Reading the interface of an antibody Fv designed against ferrous iron transport protein A

The starting design is an antibody Fv modelled against ferrous iron transport protein A from Rhodobacterales. It sits with CDR-H2 against helical parts of the target, while CDR-L1 and CDR-L3 reach a neighbouring loop and strand. All structures here are predicted, and every outcome comes from comparing computed interfaces, with nothing measured.

Target: MMNARQMPLAFAPEEARLAVTGLAGCKEMQKRLSEMGLHVGGEVKVIRGCVTGPLLLAVGKSRLALGQEMSRKIFVTPLQDR

Starting design: VH: QVQLQESGPGLVKPSETLSLTCTVSGFSISDHPLHWVRQAPGKGLEWLGVILLKDLIIYNTPFTSRLTISVDTSKNQFSLKLSSVTAADTAVYYCARLRTKGQEHWGQGTLVTVSS VL: EIVLTQSPDFQSVTPKEKVTITCRASQSLSRYLHWYQQKPDQSPKLLIKHATKLLSGIPSRFSGSGSGTDFTLTINSLEAEDAATYYCQQTLFGPYTFGQGTKLEIK

Backbone model:
């Protein structure tokens, strides 16, 4: 049973601190994301949502541009501001 | 100009399926998330769900077993079906494009009454 | 589910007076709280996004404040056209939720 607060990255609010809770997709895709620093349990932030183009994601000091298909396969939950 | 308009039967019998269509103009439904929201008479707003780009759908938890949201991109329409309705499903139903570039566009709403 | 509790449920107010409506969240929302106005027989209208950001075209007598769990909508000098029901909405956690509403009427 999935956590009710888990959501696809495509739905996540901009500028919110997010924790990665899951990665869907084939193993090759997951390996590529891991090499770019995107892991389950990692912290990320959406800089620009995918309304007008690729989603821009901050992962540590790196920026990733993700298409809509990829952003639907990455799952996140908001972290509290404290 | 962006416009959204709900249509469908205003009266539905209990236990049957409520079916509504939202017709949009001024943008393609494949380019923006689209939401359904309802409001029972004299009550507050209730978010029902959203269809995201490329057919990812998120339903509000109480509705996951009864609610279907779908799209017809060739007609620039998206639809709501709510099965096994009761009087508690009587409401004004809105379709909406929320928080796009700081703007929102709502349909006018359509009242659906569930009555025998 | 995130519960948003507004206060008061109803308020009858005199024109020109200051009105304050509160919204309390069951969990911290940071700034992802929005305020809507709804007049009878109309669709909801977004007034303030992200707790404090007044939308273009909304009169400056409206303002929002707060972050985390406690949020306030203020109307600094009430006008007759402000009679409406006001809702807060959160968009940090899916599913999105609304407060129960606050109805303002003119005395």

Numbering runs sequentially along each chain, without an antibody scheme, and binder residues are labelled heavy or light. Target Phe11 is surrounded by heavy Trp47, Val50, Leu52 and Ile58, plus light Tyr96. Heavy Leu53, Lys54 and Leu56 cover target Gln68 and Arg72. Light Tyr32 lies along target Pro13 to Ala16, and light Leu92 and Phe93 rest on target Pro78.

The first design, light Arg31→Gln, is predicted to perform worse than the starting sequence. The arginine only grazes target Glu14 and Glu15, but its positive charge may complement that acidic pair at a distance. The glutamine variant cannot be placed reliably, so this remains an inference. The start stays as the parent sequence, the best design so far and the basis for the next.

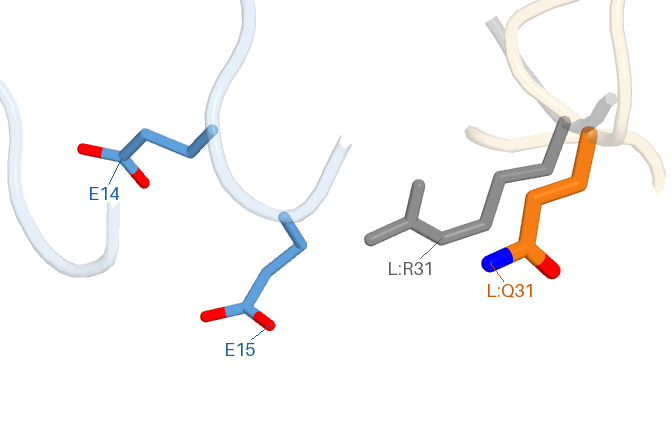
Light Arg31→Gln beside target Glu14 and Glu15, with the old side chain gray, the new one orange and target residues blue. Throughout, dashed lines are the polar contacts of just the one model drawn; some don't hold up in repeat predictions, and the text doesn't count them.

For light Leu92→Arg, we'd expect weaker binding than the parent's. Leucine lies against target Pro78, and with arginine the model finds no dependable pose. A charged side chain is plausibly a poorer partner for the nonpolar proline ring, and the leucine stays.

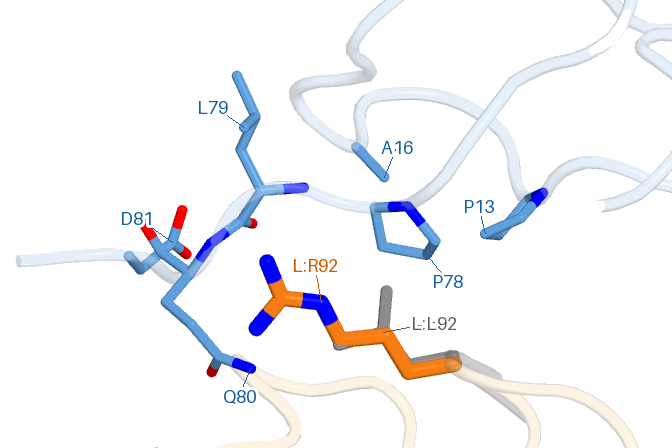
Light Leu92→Arg laid onto the parent's pose, near target Pro78, Gln80 and Asp81.

With light Gly94→Leu, the Fv is predicted to bind more strongly. Glycine only skims target Arg5, Met7 and Phe11, whereas leucine packs against Met7 and Phe11. Covering this hydrophobic patch apparently outweighs the loss of contact between heavy Trp47 and target Phe11. This design becomes the parent sequence.

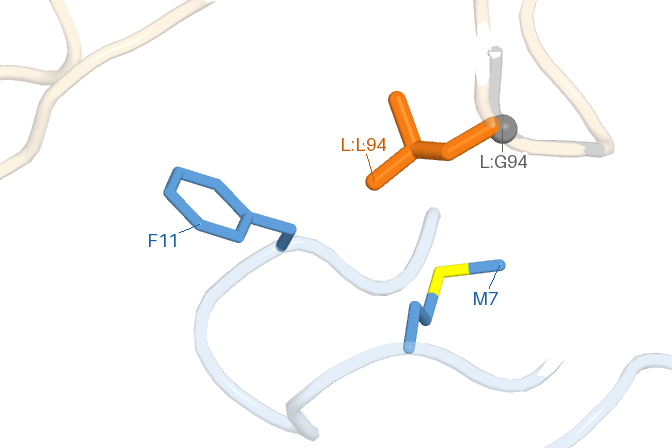
Light Gly94→Leu with target Met7 and Phe11.

The model's verdict on heavy Leu52→His, heavy Leu53→Gly and light Thr91→Ser together is greatly impaired binding. In the parent, the leucines contact target Phe11 and Gln68 respectively, and the threonine brushes target Pro13. Losing both leucines may undermine CDR-H2 packing, but the new pose is uncertain and no single change can be blamed. None is kept.

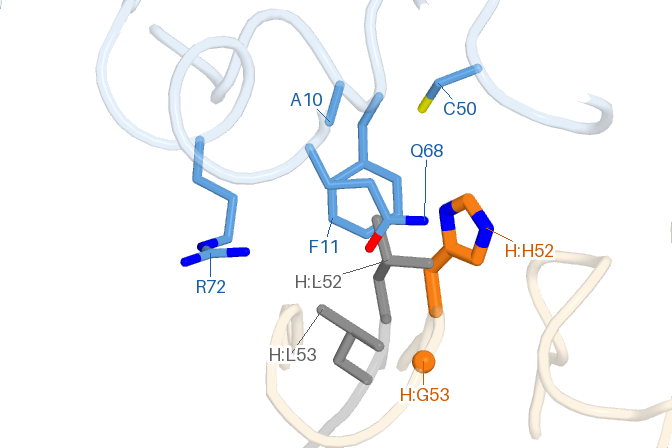
Heavy Leu52→His and Leu53→Gly near target Phe11, Gln68 and Arg72.

Put simply, light Tyr32→Met makes the modelled Fv stick less tightly. Tyrosine lies against target Pro13 and Ala16 and hydrogen bonds to the backbone of target Glu14 and Ala16. Methionine retains only the Ala16 packing. It has neither the ring nor the hydroxyl, which probably explains the loss, and tyrosine stays.

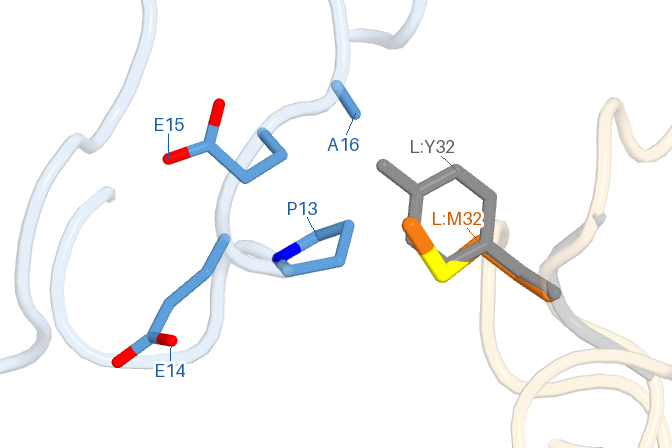
Light Tyr32→Met beside target Pro13, Glu14, Glu15 and Ala16.

Heavy Leu56→Phe is computed to be a probable impairment. Leucine fits among target Pro8, Phe11 and Arg72, while the phenylalanine variant has no trustworthy placement. A larger, rigid ring may not suit that shared space despite being hydrophobic. The parent is unchanged.

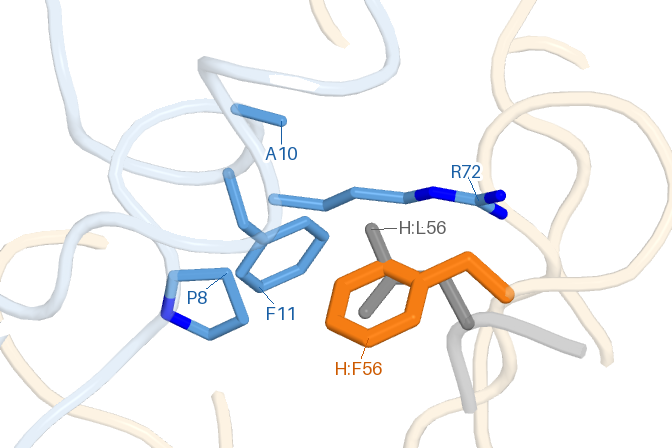
Heavy Leu56→Phe among target Pro8, Ala10, Phe11 and Arg72.

Against the target, heavy Leu52→Asn is predicted to outperform the parent sequence. Asparagine keeps leucine's contact with target Phe11 and adds a hydrogen bond to the backbone of target Ala10. The likely benefit is that a similarly sized side chain can now satisfy a polar group beside the hydrophobic patch. The change is carried forward alongside light Leu94.

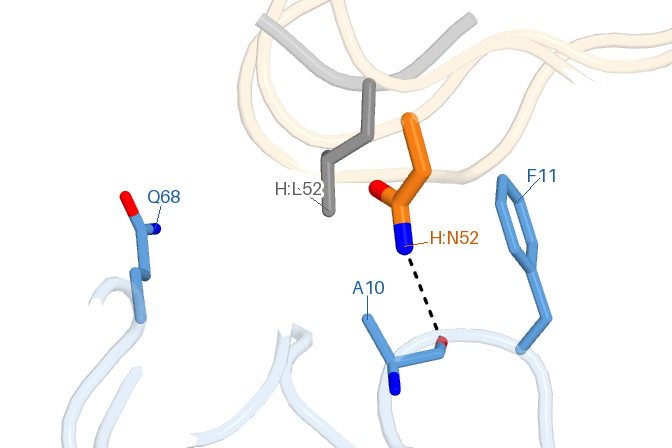
Heavy Leu52→Asn with target Ala10, Phe11 and Gln68.

For heavy Lys54→Tyr with light Ser30→Asn and light Phe93→Tyr, we'd expect much weaker binding. In the current parent, neither the lysine nor the serine holds a steady contact, and the phenylalanine touches target Ala4 and Pro78. The variant yields no reliable pose, and these contacts don't explain so large a drop. The combination is discarded.

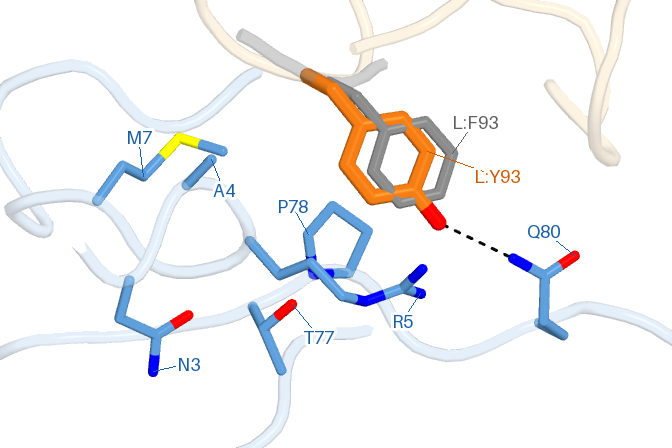
Light Phe93→Tyr near target Ala4, Arg5, Pro78 and Gln80.

If the parent takes heavy Leu53→Tyr, it is predicted to bind far less strongly. Leucine packs against target Gln68 and Arg72; tyrosine keeps Gln68 but trades Arg72 for target Ala10. Meanwhile heavy Asn52 loses its hydrogen bond to that alanine's backbone. The bulky ring seems to intrude on its neighbour's site, and leucine is retained.

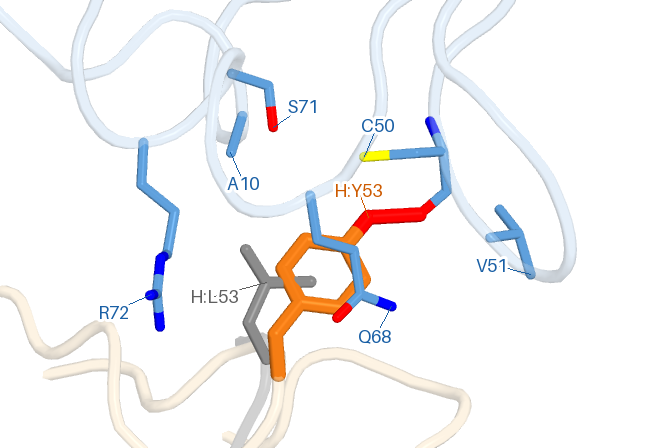
Heavy Leu53→Tyr near target Ala10, Gln68 and Arg72.

The prediction for heavy Leu53→Arg, heavy Asp55→Gln and light Phe93→Ile is severely impaired binding. These remove the leucine on target Gln68 and Arg72, the aspartate's salt bridge to that arginine, and the aromatic ring on target Ala4 and Pro78. Exchanging negative charge for positive near target Arg72 looks unfavorable, but no credible pose emerges and the effects can't be separated. The parent stands.

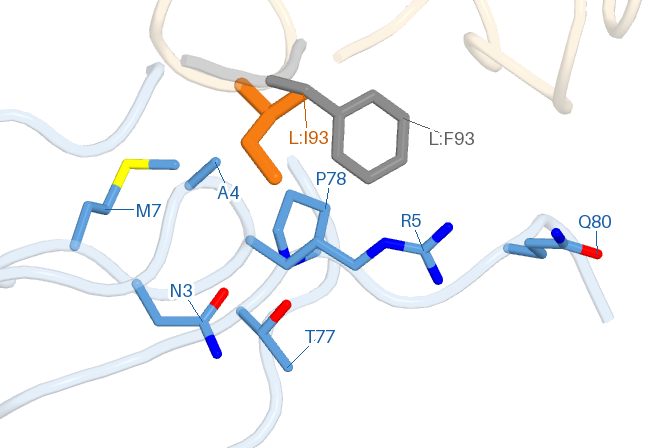
Light Phe93→Ile near target Ala4, Arg5 and Pro78.

In short, heavy Asn52→Ile, Leu53→Glu and Leu56→Gln leave the modelled Fv sticking about as before. The pose shifts, with heavy Ile52 on target Pro8 and Phe11 but lacking the Ala10 bond, and heavy Glu53 on target Arg72 but off Gln68. Heavy Gln56 keeps target Pro8 and replaces its other packing with a hydrogen bond to the target Arg72 backbone.

Elsewhere, heavy Pro33 and His35 take over from heavy Ile58 and light Leu94 on target Phe11. Heavy Tyr59 gains a backbone hydrogen bond to target Arg5, while the heavy Asp55 salt bridge disappears. Gains and losses appear to cancel, and the parent is kept.

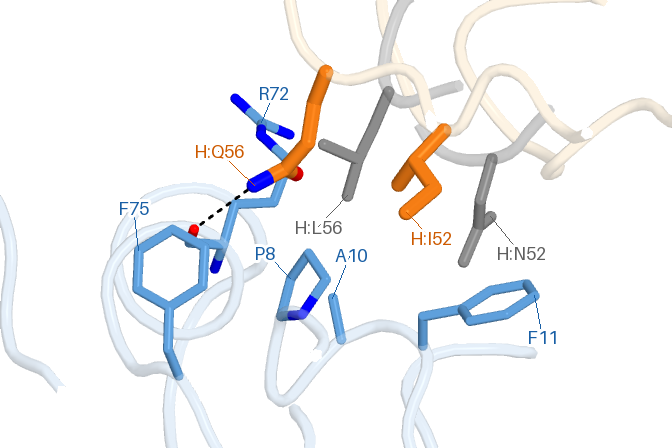
Heavy Leu56→Gln and Asn52→Ile with target Pro8, Ala10, Phe11 and Arg72.

Heavy Lys101→Asn is a probable wash in the model. This CDR-H3 lysine has no consistent partner in the parent, and asparagine only just reaches target Glu14. Little seems gained or lost, so lysine remains.

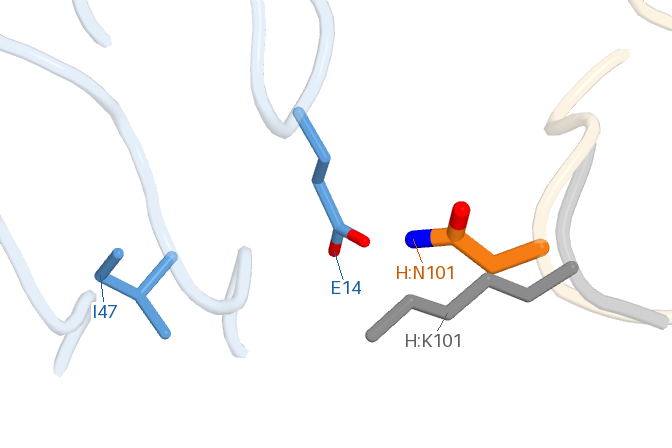
Heavy Lys101→Asn with target Glu14 and Ile47.

The design combining heavy Asn52→Asp, heavy Leu56→Phe and light Leu92→Ile is predicted to perform far worse than the parent. It alters the residues that bond to target Ala10 and pack against target Pro8, Phe11, Arg72 and Pro78, and its own placement is unresolved. The phenylalanine is already unfavorable alone. Aspartate may add to that by putting charge beside target Phe11 and removing a hydrogen bond donor. All three are dropped.

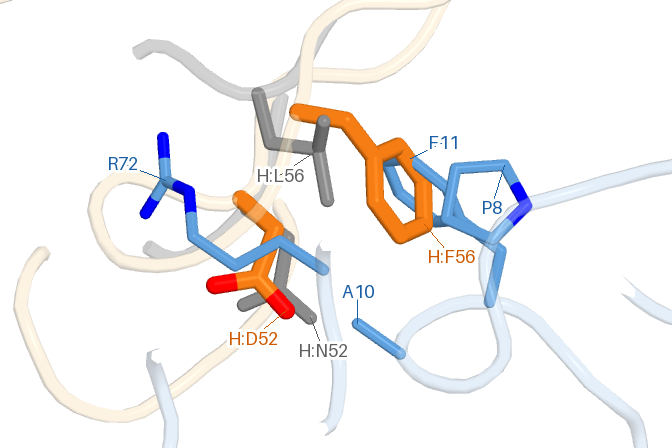
Heavy Leu56→Phe and Asn52→Asp laid onto the parent's pose, with target Pro8, Ala10, Phe11 and Arg72.

For heavy Ile57→Thr, heavy Ile58→Trp and light Ser30→Asn, we'd expect stronger binding than the parent's. Heavy position 57 goes from no stable contact to grazing target Phe11, and tryptophan takes over isoleucine's packing on that ring. Light Asn30 touches and hydrogen bonds to target Asp81, where serine has no steady partner, and heavy Leu53 gains a backbone hydrogen bond to target Arg72. The broader aromatic surface and the new polar contacts could each help. All three changes enter the parent sequence, with no way to divide the credit.

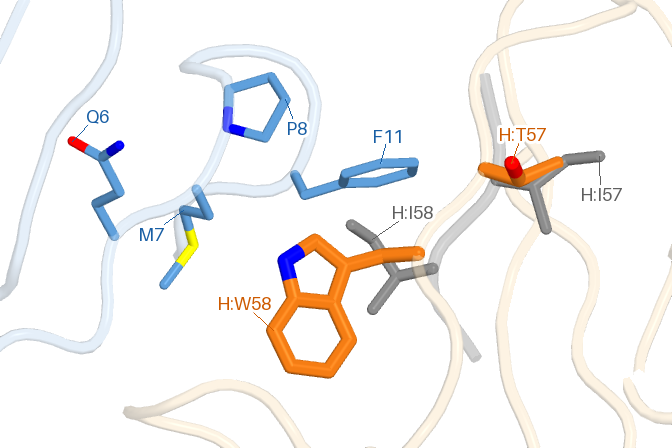
Heavy Ile58→Trp and Ile57→Thr near target Gln6, Met7, Pro8 and Phe11.

With light Phe93→Tyr alone, the Fv is predicted to bind about as strongly as its parent. The ring stays on target Pro78, exchanges target Arg5 for Ala4, and adds a hydrogen bond to target Gln80. Heavy Trp58 picks up target Arg5, but light Asn30 loses its packing on target Asp81, perhaps offsetting the gains. Phenylalanine is kept.

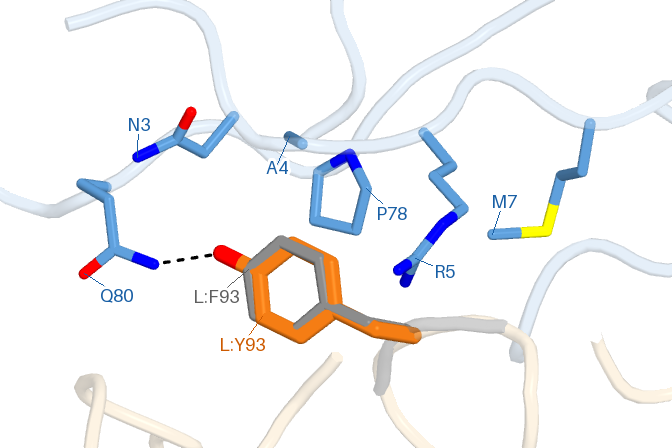
Light Phe93→Tyr with target Ala4, Arg5, Pro78 and Gln80.

The best design overall carries heavy Leu52→Asn, Ile57→Thr and Ile58→Trp, with light Ser30→Asn and Gly94→Leu. Its predicted binding is far better than the start's, and its interface is modelled with confidence.

Final design: VH: QVQLQESGPGLVKPSETLSLTCTVSGFSISDHPLHWVRQAPGKGLEWLGVINLKDLTWYNTPFTSRLTISVDTSKNQFSLKLSSVTAADTAVYYCARLRTKGQEHWGQGTLVTVSS VL: EIVLTQSPDFQSVTPKEKVTITCRASQSLNRYLHWYQQKPDQSPKLLIKHATKLLSGIPSRFSGSGSGTDFTLTINSLEAEDAATYYCQQTLFLPYTFGQGTKLEIK

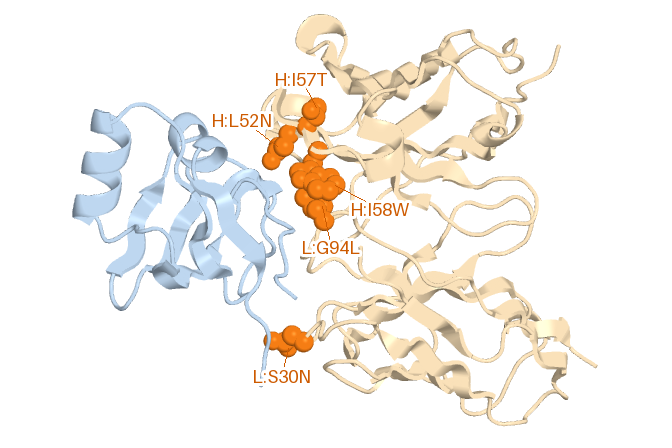
The final complex, with the target pale blue, the binder pale orange and side chains that differ from the start as orange spheres.

The predictions favor a binder that encloses target Phe11 and the nearby Met7 and Pro8 with mostly hydrophobic side chains: heavy Val50, Leu56 and Trp58, and light Leu94. At heavy 52 they prefer asparagine to leucine, although its bond to target Ala10 is not evident in the final model and isoleucine is tolerated in one combination.

Around that core, they favor heavy Leu53 and Asp55 facing target Gln68 and Arg72, light Tyr32 bonding to the target loop backbone, and light Leu92 with an aromatic residue at light 93 over target Pro78. Light Arg31 is preferred near the target's acidic loop, where heavy Lys101 also forms a salt bridge to target Glu14 in the final model. Light Asn30 supplies a polar partner for target Asp81.

The predictions argue against tyrosine at heavy 53, phenylalanine at heavy 56, arginine at light 92, and giving up light Arg31 or Tyr32. Added bulk looks useful where there is room, as at light 94, and an extra hydrogen bond is best judged alongside whatever the rest of the interface loses.